A minibinder against Deinococcus NrdI

A loop phenylalanine stands out at this site, lying between the first and last helices of a 63-residue minibinder. It belongs to the target, NrdI, the class Ib ribonucleoside-diphosphate reductase assembly flavoprotein from Deinococcus. All structures and binding outcomes here are computed, not measured.

Target sequence: MLQLVYDSMTGNVRRFAGLVAREVGDIDLLDARQQSPQREFLLLTYTFGTGEVPASTRQFLHSHAPLLRGVVASGSFHWGKNFARAADLIAAEHHVPIVAKLNKGGTGADRERVVAWLREQENGQPRLPPAEPWRRTHGTLD

Starting binder: MSPAVEREERFVERVLRRVLRDDPALYEAALRDEDLRMRVFNALIDRDPGLFLELYEEYRREQ

Folding the sequences together gives this model.
Amino acid sequence: MLQLVYDSMTGNVRRFAGLVAREVGDIDLLDARQQSPQREFLLLTYTFGTGEVPASTRQFLHSHAPLLRGVVASGSFHWGKNFARAADLIAAEHHVPIVAKLNKGGTGADRERVVAWLREQENGQPRLPPAEPWRRTHGTLD
Amino acid sequence: MSPAVEREERFVERVLRRVLRDDPALYEAALRDEDLRMRVFNALIDRDPGLFLELYEEYRREQ
């Protein structure tokens, strides 16, 4: 299972990430501002201002982009084409899918989409067995 | 904390000060309470996106 990493300033993304982690049940939930991922991860972030990648997210990805496998970003419908633009910028720079764009804290449908995507990554990616399960990042060279 | 992250956090505080200018107690509470902060920001953008944009553009010009 991928790790779930969130970056949140006003709580919308943190609340959404918690709901996703609860529904998946067996996933590590990490705060990008305090913790580092140890294997492949999905990033849940927000859009700063009207369309910018948050500085904290840029700093996190500077160190951890090789493990990034997908992005979710929040924003506001009020910004039109700039809605959740942080996801567009991250996906373009790092060549990963946009899994969802959230208006503010997102919806139950958004949560179900993200949960389904996470489960597909576990099932749909053939990989060589790790030498030891707990050493996946070391053994798989993510 | 990086200077860029600090500047973005100062923007958040500036927005709270402007929106809650007539209620200092609520302003102080929003500095400490993430759920209250979330509700203030969501309401601002929903009800007065022009004010949010004005404050954000002022922030950008100062950078």
């Amino acid at each position: 299972m991928l790790q779930l990493v969130y970056d949140s300033m006003t709580g919308n993304v943190r609340r959404f990430a918690g709901l996703v982690a609860r529904e998946v049940g067996d996933i590590d939930l990490l705060d990008a501002r305090q913790q580092s991922p140890q294997r492949e991860f999905l990033l849940l972030t927000y859009t700063f201002g009207t369309g910018e990648v948050p500085a904290s997210t840029r700093q996190f990805l500077h160190s951890h982009a090789p493990l990034l496998r997908g992005v979710v970003a929040s924003g506001s419908f009020h910004w039109g084409k700039n809605f959740a633009r942080a996801a567009d910028l991250i996906a373009a720079e790092h060549h990963v899918p946009i899994v969802a764009k959230l208006n503010k804290g997102g919806t139950g449908a958004d949560r179900e989409r993200v949960v389904a995507w996470l489960r597909e990554q576990e099932n749909g990616q053939p990989r060589l067995p790790p030498a030891e399960p707990w050493r996946r990042t070391h053994g798989t060279l993510d | 904390m990086s200077p860029a992250v600090e500047r973005e956090e100062r923007f958040v505080e500036r927005v709270l000060r402007r929106v809650l200018r007539d209620d200092p107690a609520l302003y102080e509470a929003a500095l400490r309470d993430e759920d209250l902060r979330m509700r203030v920001f969501n309401a601002l953008i929903d009800r007065d996106p022009g004010l949010f944009l004005e404050l954000y553009e002022e922030y950008r010009r100062e950078q």

That phenylalanine is target Phe48, met by binder Glu8 and Phe11 from helix 1 and Tyr56 and Tyr59 from helix 4. Binder helix 3 runs along the target stretch from Thr10 to Arg15 and on to Lys104, while the junction of helices 3 and 4 rests against target His78 and Trp79. Each candidate is made from the current lead, initially the starting binder, and compared with it.

1. Binder Asn42 goes to Lys and Tyr56 to Leu. The asparagine hydrogen-bonds to target Asn12 and lies against Lys104; the tyrosine covers target Phe48, Gly49 and Thr50 and hydrogen-bonds to Glu52. Predicted affinity is far lower, and the pair is dropped. Both hydrogen bonds disappear, leaving the lysine against target Lys104 and the leucine against target Gly49 alone. Either replacement could account for the loss.

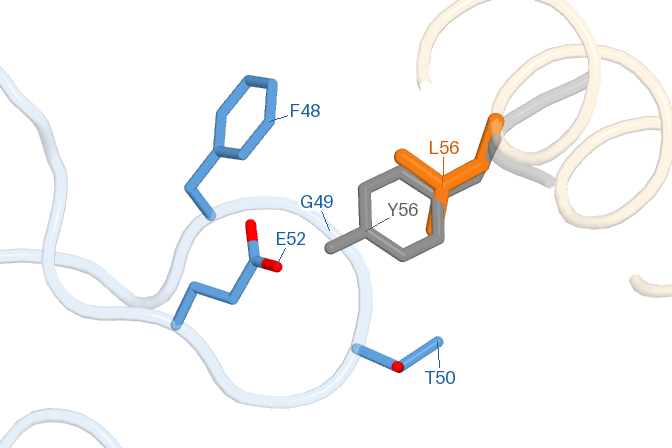
Binder Tyr56 to Leu, with the old side chain gray, the new one orange, and target Phe48, Gly49, Thr50 and Glu52 blue. Each close-up shows one of several predicted models, with close polar atoms joined by dashes; only those that persist from model to model count as bonds in the text.

2. This candidate combines binder Ile45 to Val with Tyr56 to Asp. The isoleucine touches target His78 and Trp79, with a backbone hydrogen bond to the histidine, and the tyrosine lies along the target's Phe48 loop. The modelled interaction gets much weaker, so the current lead stays. Valine keeps the isoleucine's contacts, whereas aspartate hardly reaches target Gly49 and Thr50. The missing ring is the likelier cause, though it is not tested alone.

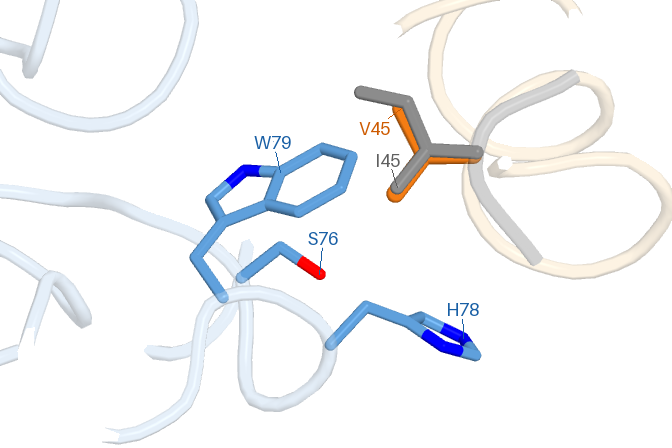
Binder Ile45 to Val beside target Ser76, His78 and Trp79.

3. Binder Asn42, which sits against target Asn12 and Lys104, changes to His. Predicted affinity decreases, and the asparagine stays. Histidine preserves both the hydrogen bond and the packing; elsewhere, binder Met38 leaves target Arg15 and binder Glu8 picks up target Pro54. These contacts give no clear explanation, although the bulkier ring may fit less comfortably.

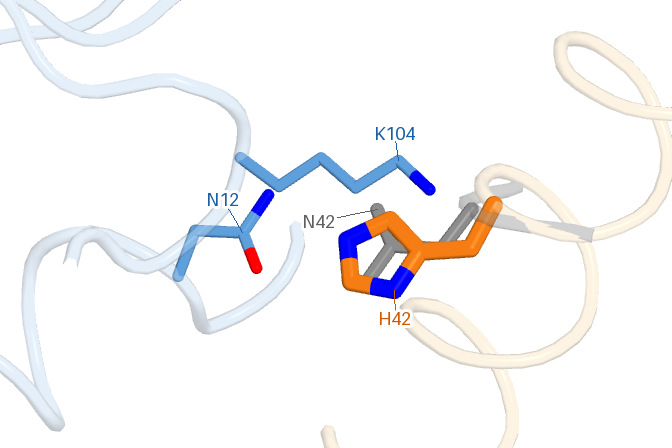
Binder Asn42 to His with target Asn12 and Lys104.

4. Binder Asn42 to Gln lengthens by one methylene the side chain that hydrogen-bonds to target Asn12. Predicted affinity is much lower, and the replacement is set aside. Glutamine still touches target Lys104 but loses the hydrogen bond, and binder Glu34 comes away from target Thr10. Since the amide chemistry is unchanged, reach and geometry probably matter here.

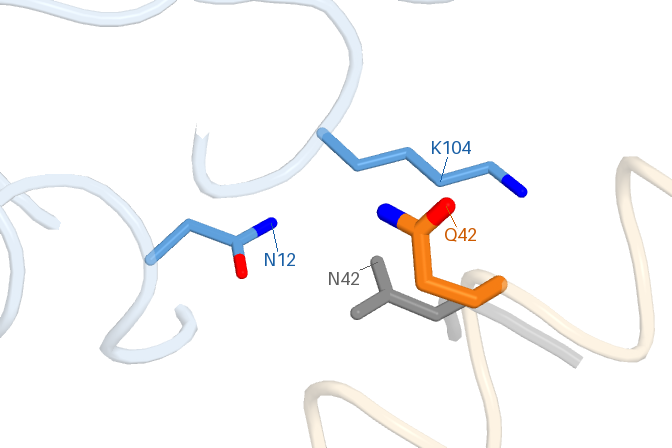
Binder Asn42 to Gln with target Asn12 and Lys104.

5. Binder Phe11 to Tyr comes with Asp46 to Ser. The phenylalanine rests on target Phe48, and the aspartate forms a salt bridge with target Lys104. Predicted affinity decreases sharply, and neither is kept. Tyrosine holds the same ring contact, while serine offers the lysine only a neutral hydrogen bond. Losing the charge pair is a plausible cause, but a cost from the tyrosine hydroxyl cannot be excluded.

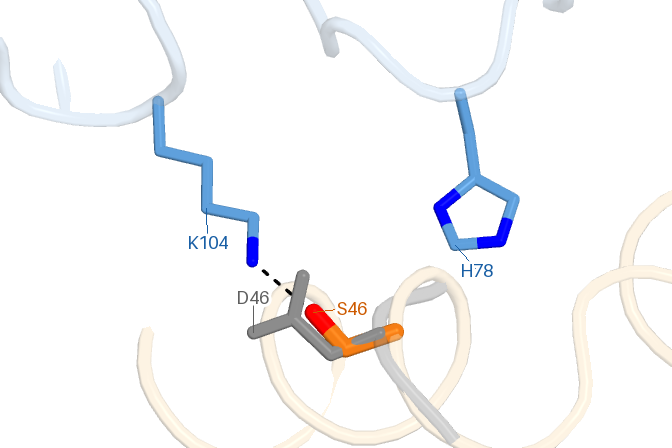
Binder Asp46 to Ser near target His78 and Lys104.

6. Binder Tyr56 to Phe removes the hydroxyl that hydrogen-bonds to target Glu52. Predicted affinity is about the same, and the current lead keeps its tyrosine. The new ring still covers target Phe48 and Gly49, though the contacts with Thr50 and Glu52 go. Set beside the leucine and aspartate candidates, this suggests that aromatic packing is the main contribution of this position.

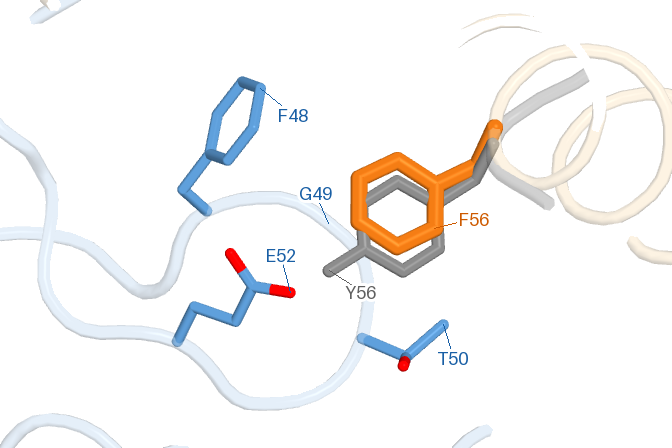
Binder Tyr56 to Phe against target Phe48, Gly49, Thr50 and Glu52.

7. The binder replacements are Ala4 to Ser and Asn42 to Arg. The alanine only grazes target Ala55, while the asparagine engages target Asn12 and Lys104. The modelled interaction gets weaker, and both are discarded. Serine stays just as peripheral; arginine hydrogen-bonds to target Asn12 but no longer lies against Lys104. Candidates that keep this bond lose less than those that break it, hinting that it matters, although paired replacements blur the comparison.

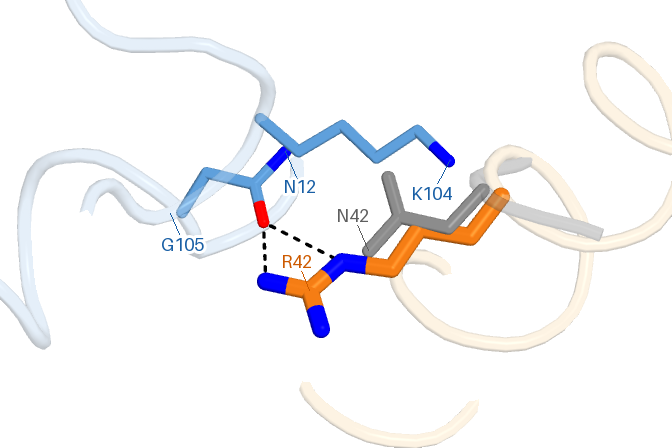
Binder Asn42 to Arg with target Asn12, Lys104 and Gly105.

8. Binder Met1 goes to Pro and Phe52 to Tyr. The methionine has no lasting contact with the target, and the phenylalanine sits against target Gly49 and Trp79. Predicted affinity is higher, and this candidate becomes the current lead. Tyrosine retains the packing and adds a hydrogen bond to the backbone of target Gly49, while proline finds no partner. A hydroxyl anchoring an already seated ring is the likely gain, but the proline may contribute too.

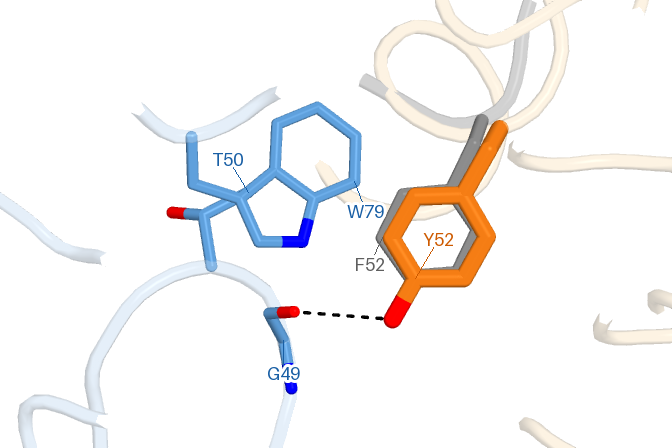
Binder Phe52 to Tyr beside target Gly49, Thr50 and Trp79.

9. Binder Met38 changes to Arg. In the current lead, the methionine lies along target Gly11, Asn12 and Arg15 and shares a main-chain hydrogen bond with target Thr10. Predicted affinity increases, and the arginine is carried forward. It keeps all those contacts while bringing its positive charge near target Arg15, which would ordinarily be unfavorable. Its long, flexible stem can plausibly stand in for methionine, but the contacts do not explain the gain.

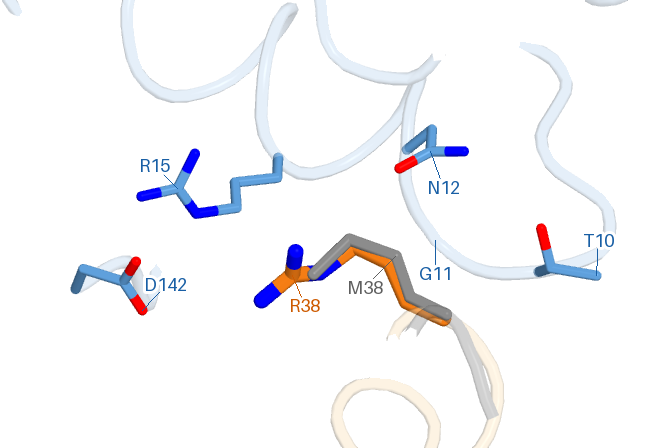
Binder Met38 to Arg with target Thr10, Gly11, Asn12, Arg15 and Asp142.

10. Binder Glu6 to Ala trims a helix 1 residue that has no persistent target partner. The modelled interaction is essentially unchanged, and the current lead stands. Alanine makes no regular contact either, so this side chain probably has little bearing on the interface.

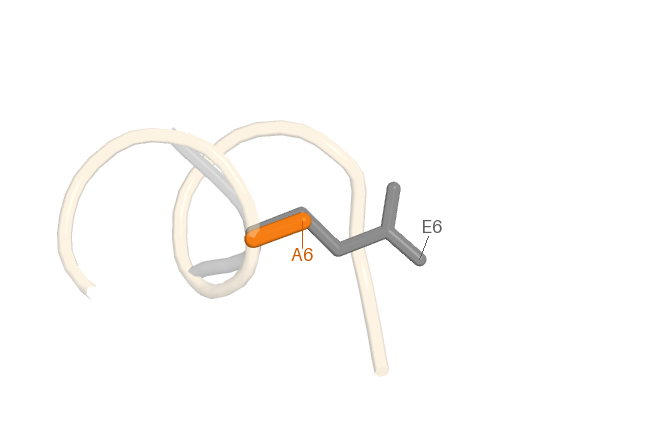
Binder Glu6 to Ala, with no target residue near enough to draw.

11. Binder Tyr52 to Asn replaces the ring that touches target Trp79 and Gly49 and hydrogen-bonds to the glycine's backbone. Predicted affinity is far lower, so the tyrosine remains. Asparagine merely brushes target Trp79, and helix 1 contacts also change: binder Val5 and Glu8 lose their packing against target Ala55, and the glutamate gains a hydrogen bond to target Tyr46. A short polar group apparently cannot span the space that either aromatic ring fills.

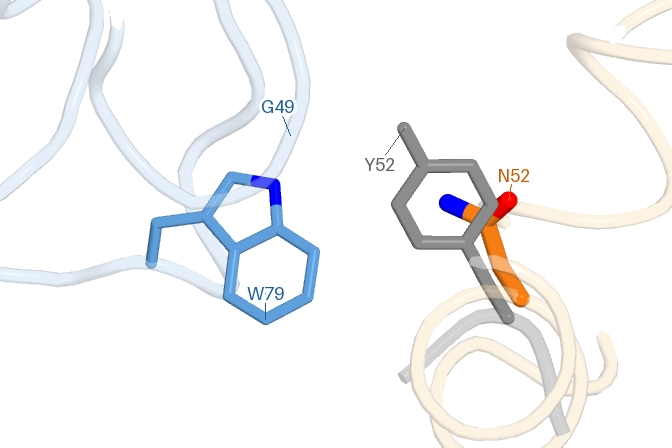
Binder Tyr52 to Asn with target Gly49 and Trp79.

12. Binder Val19 to Ala in helix 1 is paired with Glu58 to Arg in helix 4. Neither original residue engages the target consistently. The modelled interaction gets stronger, and both replacements enter the current lead. The new residues also lack stable target contacts, so the interface offers no direct explanation. Helix stability or overall charge might be involved, and neither replacement can be credited alone.

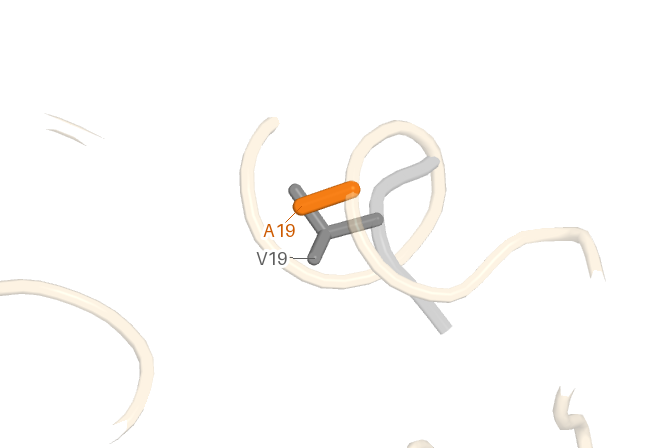
Binder Val19 to Ala, with no target residue close enough to show.

13. Binder Arg38, running past target Gly11, Asn12 and Arg15 with its backbone bonded to target Thr10, changes to Tyr. Predicted affinity decreases steeply, and the arginine is retained. Tyrosine keeps the backbone bond and touches target Asn12 and Arg15, but loses Gly11. A salt bridge gained between binder Asp35 and target Arg15 does not compensate. A rigid ring probably follows this surface less well than flexible methionine or arginine.

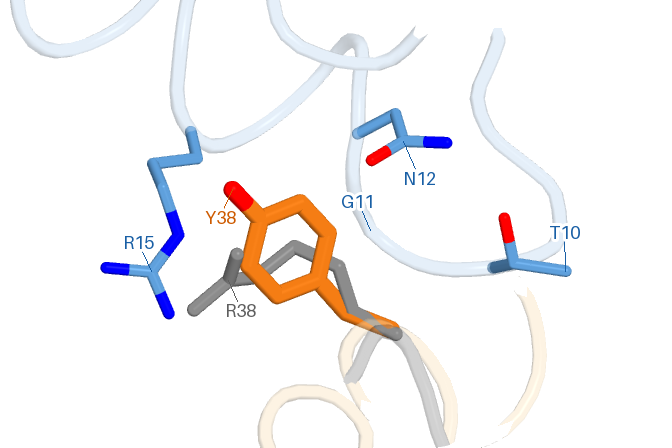
Binder Arg38 to Tyr against target Thr10, Gly11, Asn12 and Arg15.

14. Binder Tyr56 to Phe is now made in the current lead, where the tyrosine still contacts target Phe48, Gly49, Thr50 and Glu52. Predicted affinity holds about level, and the replacement is not adopted. Phenylalanine again keeps only target Phe48 and Gly49, supporting the inference that the ring matters more than its hydroxyl.

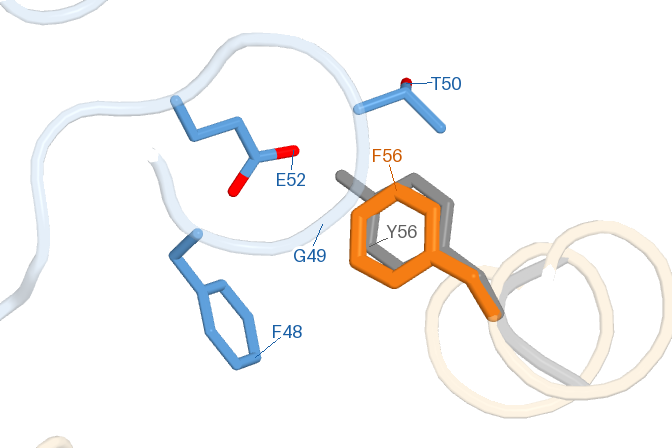
Binder Tyr56 to Phe beside target Phe48, Gly49, Thr50 and Glu52.

15. This candidate carries binder Glu9 to Val and Pro49 to Phe. The glutamate touches target Met9 and forms a salt bridge with Arg33; the proline rests on target His78 and Trp79. Predicted affinity is lower, and the pair is left behind. Both new residues keep the packing partners, but the salt bridge goes. Binder Ile45 also loses target Trp79, and binder Tyr52 loses its hydrogen bond to target Gly49. The missing charge, crowding by the new ring, or both could be responsible.

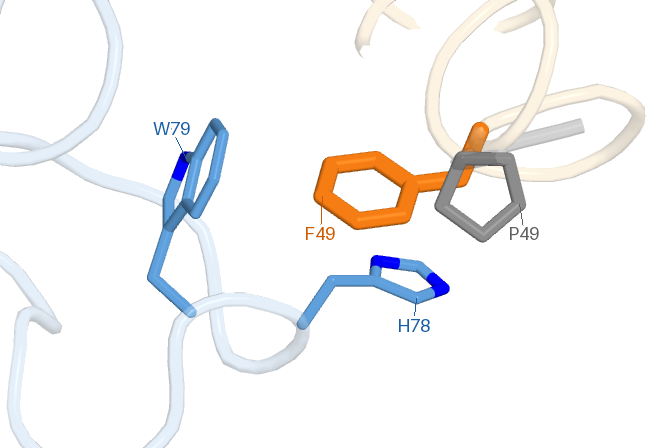
Binder Pro49 to Phe against target His78 and Trp79.

16. Binder Asn42 to Gln is combined with Asp46 to Leu. Both original residues touch target Lys104, the aspartate through a salt bridge, and the asparagine hydrogen-bonds to target Asn12. The modelled interaction gets far weaker, leaving the current lead in place. Glutamine scarcely reaches either partner, and leucine has no lasting contact. Binder Arg38 also loses its backbone bond to target Thr10, and binder Glu9 parts from target Met9 and Arg33. Despite some new contacts elsewhere, the polar anchoring of helix 3 seems disrupted. Glutamine alone is already costly in candidate 4, so leucine's share is uncertain.

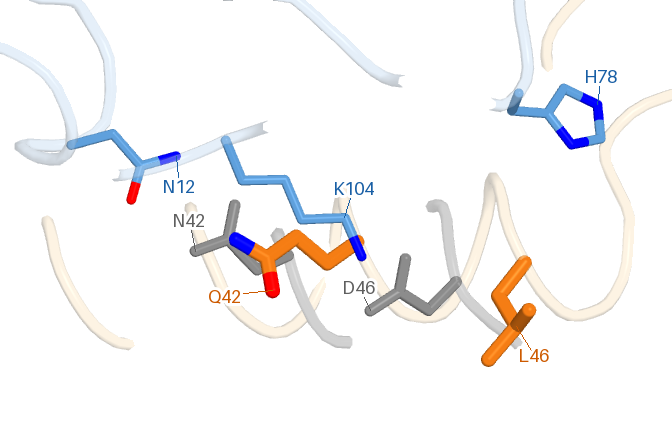
Binder Asn42 to Gln and Asp46 to Leu with target Asn12, His78 and Lys104.

The best design overall is candidate 12, carrying binder Met1 to Pro, Val19 to Ala, Met38 to Arg, Phe52 to Tyr and Glu58 to Arg. Its predicted affinity is far higher than the starting binder's, and its interface is modelled with confidence.

Final binder: PSPAVEREERFVERVLRRALRDDPALYEAALRDEDLRRRVFNALIDRDPGLYLELYERYRREQ

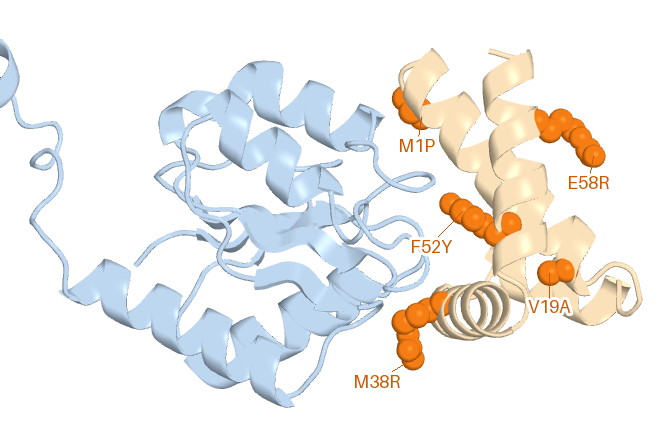
The whole final complex, with the target pale blue, the binder pale orange, and side chains that differ from the start as orange spheres.

Against this target, the predictions favor aromatic rings on binder helix 4. Position 52 does best with tyrosine, which lies on target Trp79 and bonds to the backbone of Gly49, while position 56 takes tyrosine or phenylalanine over target Phe48. On binder helix 3, they favor asparagine at 42 for target Asn12, probably aspartate at 46 for target Lys104, and a long, flexible side chain at 38, where arginine is the best tried.

The favored design also keeps binder Ile45 and Pro49 against target His78 and Trp79, binder Phe11 on target Phe48, and binder Glu9 paired with target Arg33, though none of these is varied alone. The clearest things to avoid in the binder are a larger residue at 42, a short polar one at 52 and tyrosine at 38. On the less certain evidence of paired replacements, the predictions also disfavor giving up the ring at 56, removing the acids at 9 and 46, and adding bulk at 49.